# Designing a nanobody against the TM_0508 macro domain

The target is the macro domain of the uncharacterized protein TM_0508 from Thermotoga maritima.

Target sequence: AEVRKELEYKGKKIRIVKGDITREEVDAIVNAANEYLKHGGGVAGAIVRAGGSVIQEESDRIVQERGRVPTGEAVVTSAGKLKAKYVIHTVGPVWRGGSHGEDELLYKAVYNALLRAHELKLKSISMPAISTGIFGFPKERAVGIFSKAIRDFIDQHPDTTLEEIRICNIDEETTKIFEEKFSV

Starting nanobody, numbered sequentially along the chain: QVQLQESGGGLEQAGDSLRLSCAASGLTFSTYTMGWFRQAPGKEREFVAYIFPNGGLAYYTNSVKGRFTISRDNAKNTVYLQMNSLKPEDTAVYYCARNKNPTGVVLRREDAYWGQGTQVTVSS

Predicted structure:
């Protein structure tokens, strides 16, 4: 993985990274999940292929026992063969033009992923640019929402054990937009 | 193999509260997901709740959400189930469970070591 930008906010490190999230050496990686936790393609498919079927099996059990995961919410499974200890599956919005609360839902998805890591007392998390792939959320718009959610989380949880928050994307385009536009 | 011993079951009336305890033997209790399942007569053992190793996150089956609370005390190698607002349909043998694999998160019936169970009976 290549660290393209490093910032600090109230003692917490935030890094923009170009790389394969399935190879990240952090306490938790974030999956850009759908509400049914069916991990077929994109980041979700890559996570199951690299981590193994236990991730999908645990995901299926969550949905069987608790129902679908509403957009904006996050749940946790084991990480199988991944280097991370956990996978945090967060459900970001599908972009429908911006009039269906998509900004607020993306904010919630990012915030709740951080909150799960905080509750688990983790030190590090890596997340992709949630909703900006197949779900169609505009990448530059997403940058501002990530920044606000991360800053709000840190402000509201000064006692958090999180020390490093990574935004990890495999493609150059998304990485460059975050590198150029992300600020705290 | 871990030894799990449940206690605290009994006969209660609907609306009452009851607290179950489960003492676990063995090392590394704090590295495992722990949970509770229950089995009513003639039915399969069903998931009730599980709690992450550090106690910071727990999940519940829908029928007990808001009424039951799972907790753990890693210093005492003990997991608890606080059952409030009991209903006759909560009548079952309650089993403490530990995940077989320390890296497993979601506690599934096929992945658990079991205690002997404690009977909870709720009359209307």
């Amino acid at each position: 993985a290549e660290v393209r930008k490093e910032l600090e906010y109230k003692g917490k490190k935030i890094r923009i990274v170009k790389g394969d999230i399935t190879r990240e050496e952090v306490d938790a990686i974030v999956n850009a999940a759908n509400e049914y936790l069916k991990h077929g393609g994109g980041v979700a498919g890559a996570i199951v292929r690299a981590g193994g079927s236990v991730i999908q099996e645990e995901s299926d059990r969550i949905v069987q026992e608790r129902g679908r995961v509403p957009t904006g919410e996050a749940v946790v499974t084991s990480a199988g063969k991944l280097k991370a200890k956990y996978v945090i599956h967060t459900v970001g919005p599908v972009w429908r033009g911006g009039s269906h609360g998509e900004d607020e839902l993306l904010y919630k998805a990012v915030y709740n992923a951080l909150l799960r890591a905080h509750e688990l007392k983790l030190k590090s998390i890596s997340m992709p640019a949630i909703s900006t792939g197949i779900f169609g959320f505009p990448k530059e718009r997403a940058v501002g929402i990530f920044s606000k959610a991360i800053r709000d989380f840190i402000d509201q949880h000064p006692d958090t054990t999180l020390e490093e928050i990574r935004i990890c994307n495999i493609d150059e385009e998304t990485t460059k937009i975050f590198e150029e536009k992300f600020s705290v | 193999q871990v030894q799990l011993q449940e206690s605290g079951g009994g006969l209660e009336q609907a609306g009452d509260s009851l607290r179950l305890s489960c003492a676990a033997s063995g090392l590394t209790f704090s590295t495992y997901t722990m949970g509770w399942f229950r089995q009513a007569p003639g039915k399969e053992r069903e998931f009730v709740a599980y709690i992450f190793p550090n106690g910071g996150l727990a999940y519940y089956t829908n029928s007990v959400k808001g009424r039951f609370t799972i907790s753990r005390d890693n210093a005492k190698n003990t997991v608890y189930l606080q059952m409030n607002s009991l209903k006759p349909e909560d009548t079952a043998v309650y089993y403490c469970a530990r995940n077989k694999n320390p890296t497993g998160v979601v506690l599934r019936r096929e992945d658990a070591y079991w205690g002997q169970g404690t009977q909870v009976t709720v009359s209307s």

All structures and binding outcomes here are computed predictions, not assay results.

## CDR2 and CDR3 around the target's strands

Trial 1, F52→L/G104→V, is predicted to bind more tightly than the starting design and becomes the reference. In CDR2, L52 keeps phenylalanine's contact with target L120 but gives up V76 and Y86. In CDR3, V104 rests against target E58, which glycine only grazed. The added contact may help, but neither substitution is tested alone.

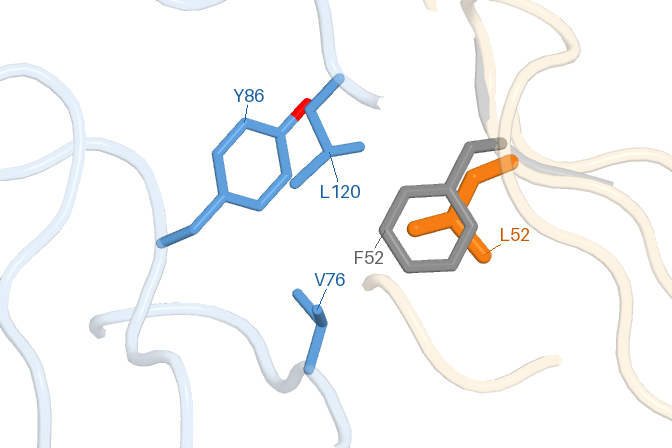
F52→L beside target V76, Y86 and L120, with the old side chain gray, the new one orange and target residues blue. Only one of the repeated predictions is pictured each time, with dashes for its possible hydrogen bonds; only those that persist from model to model count as bonds in the text.

Trial 2, V104→R, is a better predicted binder and is carried forward. The side chain trades target E58 for V54, while binder V105 gains contact with target V76. Arginine's reach may suit this helix, as may its positive charge near the acidic E57 and E58, although no salt bridge from it appears here.

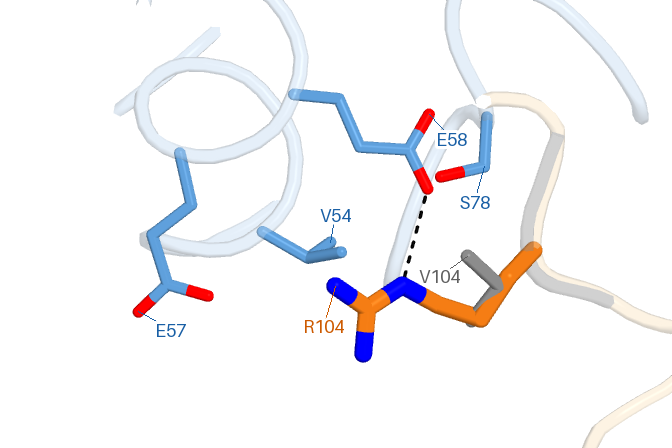
V104→R with target V54, E57, E58 and S78.

Trial 3, L57→H/R104→T, is strongly disfavored by the calculation and is dropped. In CDR2, leucine lay against target V76, R116, E119 and L120; histidine retains only R116. T104 loses target V54 and merely brushes E58. Binder N54 also loses its packing with target L120, and binder V106 its backbone hydrogen bond to target E58. Both loops lose contact, so either substitution could be responsible.

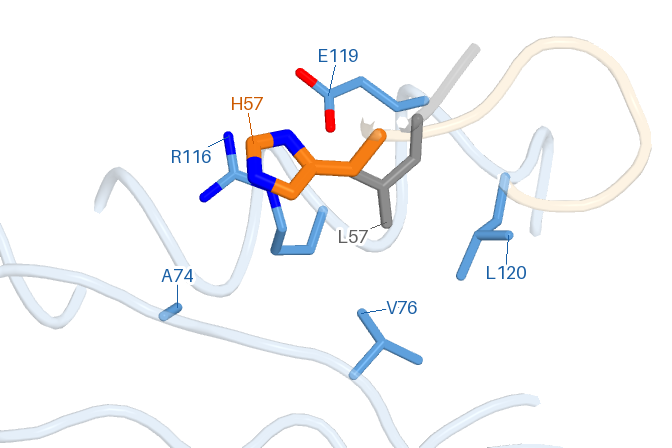
L57→H with target V76, R116, E119 and L120.

Trial 4, V105→S, is predicted to bind more weakly, so valine stays. Serine keeps the backbone hydrogen bond to target E58, still touches T77 and S78, and adds a hydrogen bond to the S78 backbone. However, it loses target V76 and Y86, and binder V106 loses its backbone bond to E58. Nonpolar contact with these strands seems worth more than the new polar one.

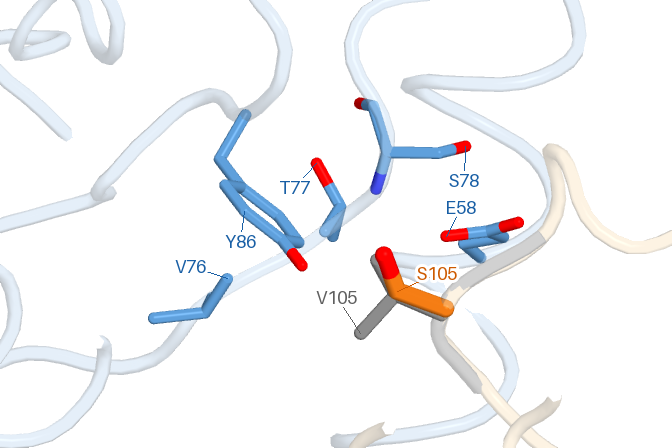
V105→S with target E58, V76, T77, S78 and Y86.

Trial 5, L52→M, is about level with the reference by the score, and leucine is kept. The flexible methionine holds target L120 and also reaches Y86. Evidently, an extra contact need not bring a predicted gain.

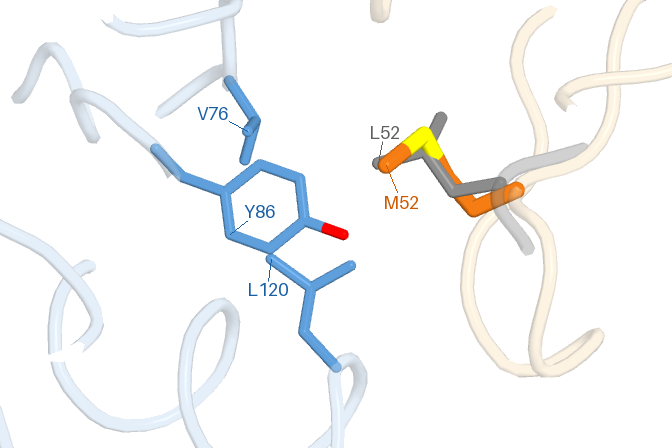
L52→M with target V76, Y86 and L120.

Trial 6, Y59→S/T103→L/R104→Y, is a far poorer predicted binder and is discarded. In the reference, Y59 of CDR2 lies against target R66 and hydrogen-bonds to the V76 backbone, T103 skims target S78, and R104 meets target V54. The variant cannot be placed reliably, so its contacts are unknown and no single substitution can be blamed.

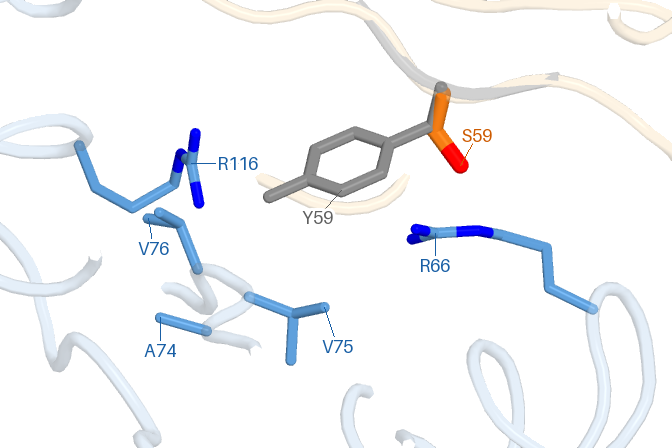
Y59→S laid onto the earlier design's pose, with target R66, V75 and V76.

Trial 7, N54→Y, is far inferior by the score and is not kept. This CDR2 asparagine touched target L120 and hydrogen-bonded to its backbone, whereas tyrosine finds no lasting contact. Binder L57 also loses L120, and binder V106 its backbone bond to target E58. These wider losses suggest that the bulky ring disturbs how the nanobody sits.

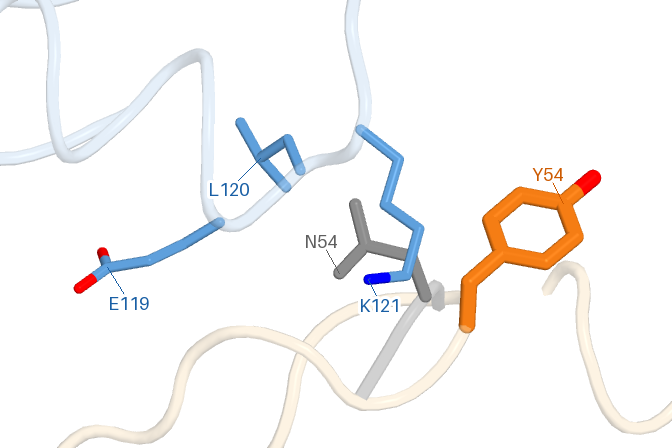
N54→Y with target E119, L120 and K121.

Trial 8, L57→N/R104→Y, is predicted to bind much more weakly, leaving the reference unchanged. It replaces the leucine covering target V76 and L120 with a polar amide, and the arginine reaching target V54 with a neutral ring. Either could be costly, but the modelled complex is too uncertain to show which.

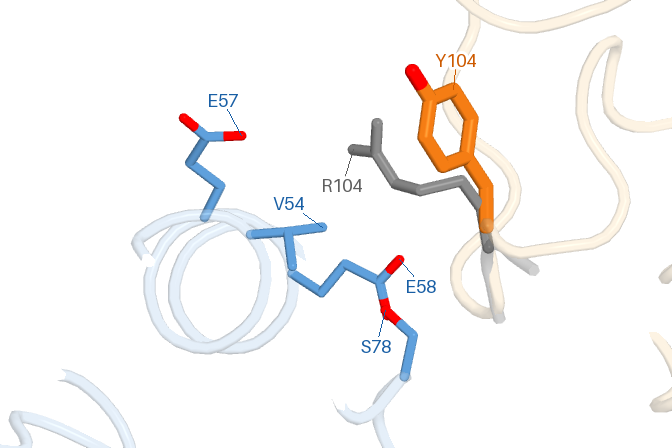
R104→Y laid onto the earlier design's pose, with target V54, E57, E58 and S78.

Trial 9, V105→N/V106→F, is heavily disfavored by the calculation and is set aside. Both valines made backbone hydrogen bonds to target E58, with V105 against the strands and V106 against E58, R61 and I62 on the helix. No dependable binding geometry emerges for the variant. Polarity at 105, bulk at 106, or both may spoil a close fit.

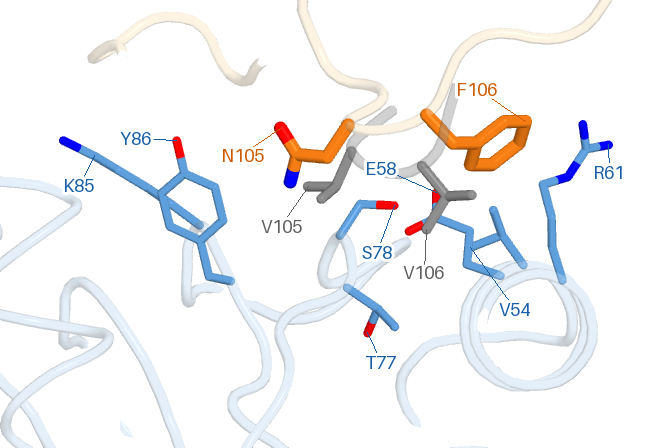
V105→N/V106→F with target E58, R61, T77, S78 and Y86.

## The target's R61 helix and the L120 patch

Trial 10, R108→N in CDR3, is superior by the score and becomes the reference. R108 formed a salt bridge with target E57 in the starting design, but by now it sits against the like-charged target R61. Asparagine keeps that contact and hydrogen-bonds to R61, plausibly replacing repulsion with attraction. Nearby, binder R109 gains a salt bridge with target E65, while binder E110 loses its bridge with R61.

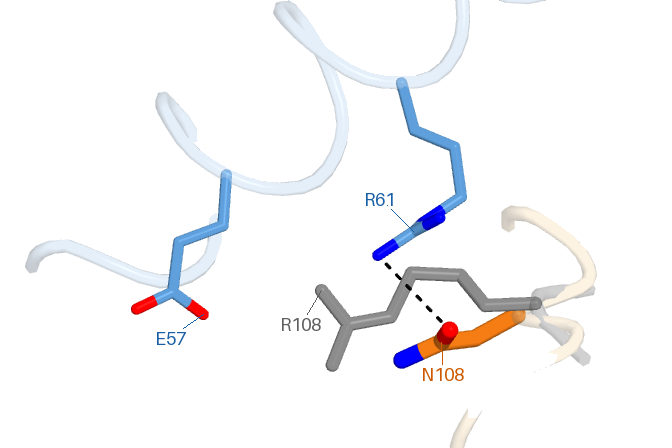
R108→N with target E57 and R61.

Trial 11, L52→Y/R104→S, is a much poorer predicted binder and is dropped. Tyrosine keeps target L120, adds V76 and hydrogen-bonds to the V76 backbone. Serine gives up target V54 and hardly reaches E58. Elsewhere, binder V105 loses target V76, and binder N108 its hydrogen bond to target R61. Losing arginine may outweigh the gains in CDR2, though the ring could itself displace V105.

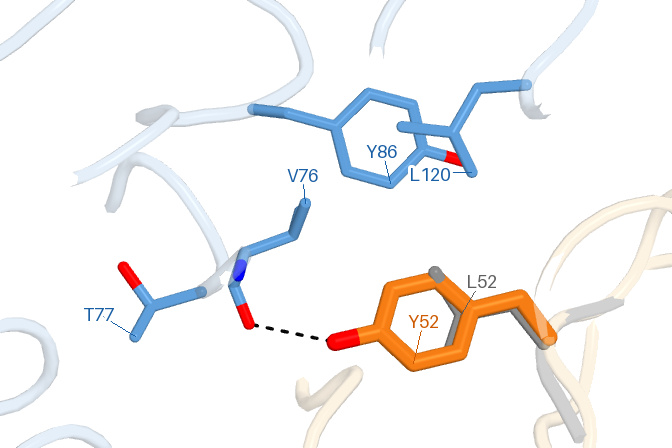
L52→Y with target V76, T77, Y86 and L120.

Trial 12, L107→Y in CDR3, is predicted to bind far more weakly, so leucine remains. Both side chains make only glancing contact with target R61, and the contacts do not explain the result. One possibility is that leucine supports the loop's shape.

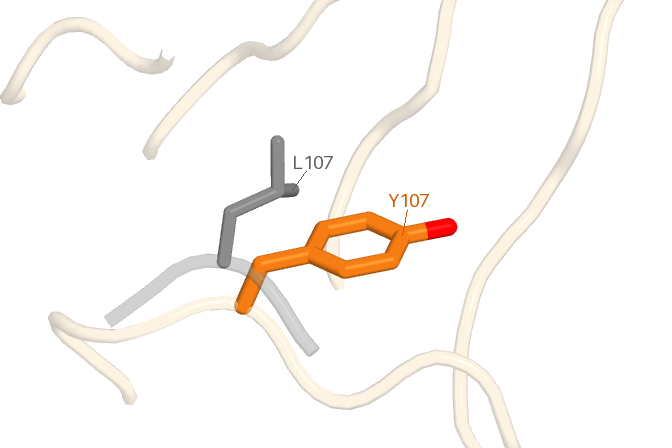
L107→Y, with no target residue close enough to be drawn.

Trial 13, Y50→F in CDR2, is disfavored by the calculation and is not adopted. Tyrosine lightly touched target I62 and R66; without the hydroxyl, the ring has no consistent contact. Binder framework residue K65 also comes near the like-charged target R66. The hydroxyl may help position this edge of the interface, though the evidence is thin.

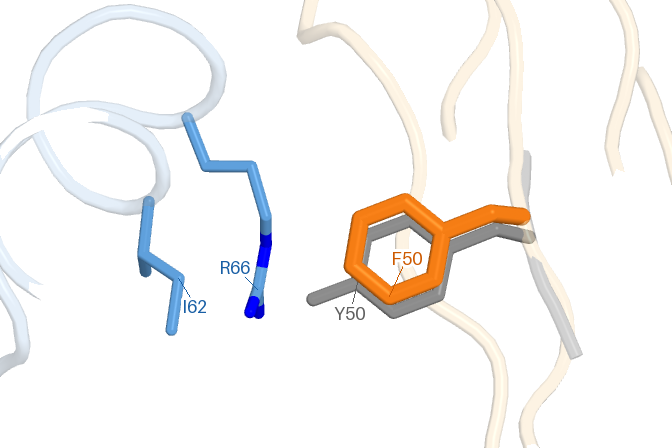
Y50→F with target I62 and R66.

Trial 14, R109→N in CDR3, is predicted to bind about as tightly as the reference, which keeps arginine. The salt bridge with target E65 disappears, and asparagine only grazes target R61. The bridge seems to contribute little, as is common when charges are exposed to water.

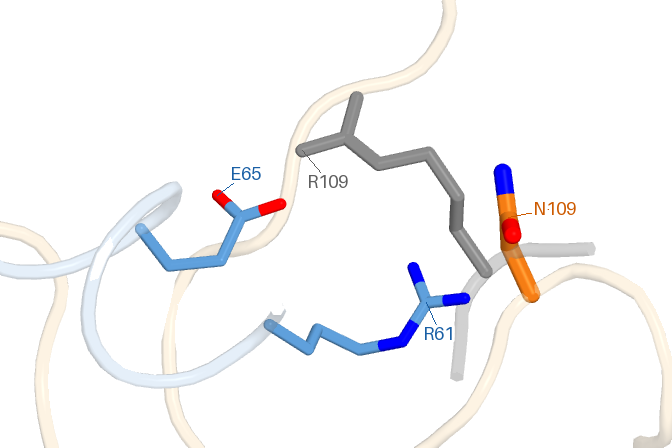
R109→N with target R61 and E65.

Trial 15, R104→L/V105→T/V106→I, is markedly inferior by the score and is discarded. It removes the charge from the residue meeting target V54, puts a hydroxyl where valine faced target V76 and Y86, and enlarges the residue against target I62. The resulting pose is too uncertain to separate these effects, but even modest changes in shape and chemistry can be costly together.

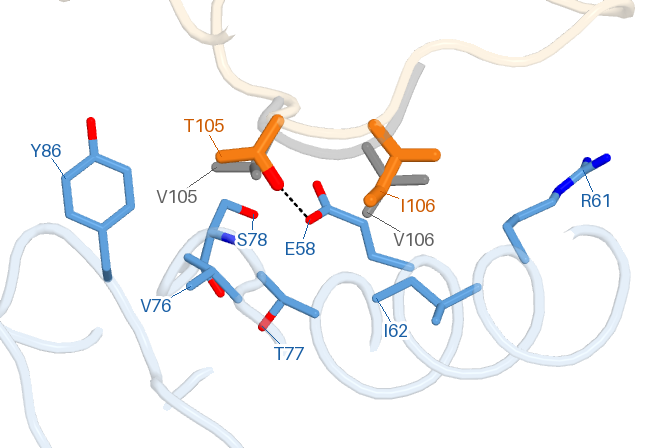
V105→T/V106→I with target E58, R61, I62, V76 and Y86.

Trial 16, G56→S/V106→R, is a far poorer predicted binder and is not carried forward. G56 of CDR2 barely reached target E119 and K121, while V106 nestled against target E58, R61 and I62. A long, positive side chain beside R61 could crowd and repel it. That remains a guess, since the variant has no trustworthy pose and serine may also contribute.

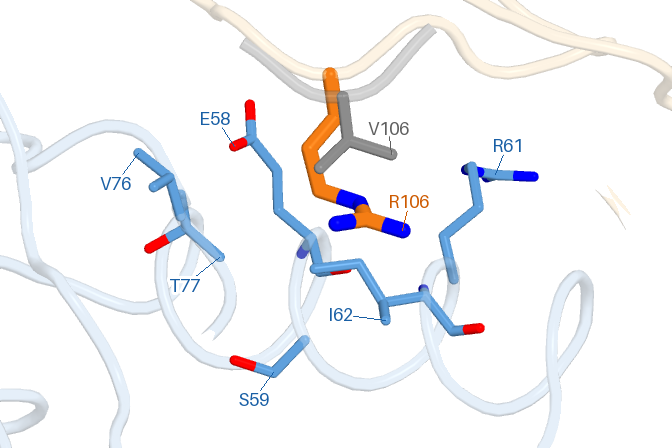
V106→R laid onto the earlier design's pose, with target E58, R61 and I62.

## CDR2 between target L120 and R66

Trial 17, N54→Q/G56→Q/Y59→D, is favored by the calculation and becomes the reference. Q54 loses asparagine's hold on target L120, but Q56 now lies against that leucine, perhaps compensating. D59 gives up tyrosine's contact with target V75 and its hydrogen bond to the V76 backbone, and forms a salt bridge with R66. Binder R104 gains a salt bridge with target E57 and contact with E58, while binder L57 loses target R116 and binder K65 approaches target R66. The gain belongs to the three substitutions as a set.

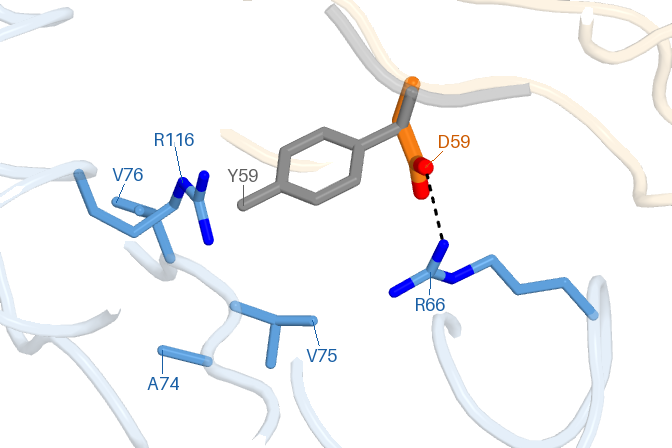
Y59→D with target R66, V75 and V76.

Trial 18, D59→S, is neither favored nor disfavored by the calculation, and aspartate stays. Serine replaces the salt bridge to target R66 with a hydrogen bond, and binder N62 gains one to the R66 backbone. Binder R104 loses its bridge with target E57. Neither bridge seems essential, and serine at 59 is tolerable in this setting, despite its presence in trial 6.

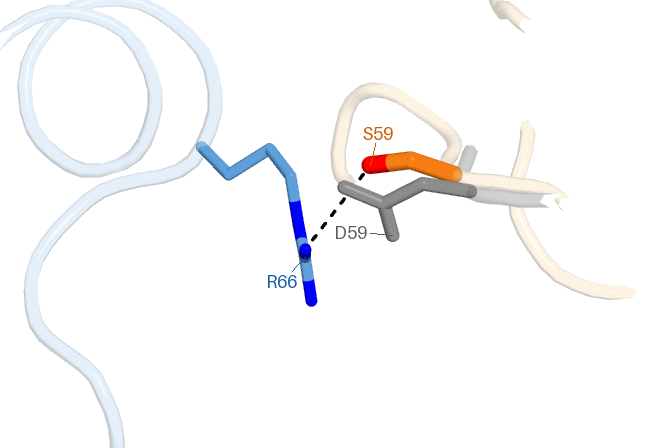
D59→S with target R66.

## The whole interface

The best design is that of trial 17, which differs from the start by F52→L/N54→Q/G56→Q/Y59→D/G104→R/R108→N. It is predicted to bind far more tightly than the starting nanobody, and its interface is modelled with confidence.

Final sequence: QVQLQESGGGLEQAGDSLRLSCAASGLTFSTYTMGWFRQAPGKEREFVAYILPQGQLADYTNSVKGRFTISRDNAKNTVYLQMNSLKPEDTAVYYCARNKNPTRVVLNREDAYWGQGTQVTVSS

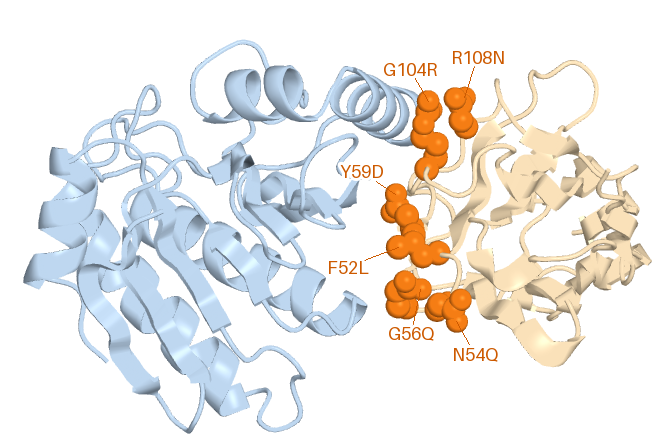
The final complex, with the target pale blue, the binder pale orange and side chains that differ from the start as orange spheres.

The predictions favor an interface centered on CDR3 positions 104 to 106. Arginine suits 104, beside target V54, E57 and E58. Compact, nonpolar valines suit 105, against target V76 and Y86, and 106, against target R61 and I62, with both backbones bonding to E58. At 108, a neutral hydrogen-bonding partner for target R61 is preferred to a positive charge.

In CDR2, they favor leucine at 57 against target E119 and L120, with leucine or methionine at 52. Glutamines at 54 and 56 are favored as part of a set with aspartate at 59, where serine serves equally well as a small polar partner for target R66. The salt bridge from binder 109 appears optional.

The predictions argue against serine at 105, tyrosine at 54 or 107, and removing the hydroxyl of binder Y50. Every variant replacing binder L57, R104 or V106 also fares much worse, although each carries other substitutions, so the case for those three is less direct.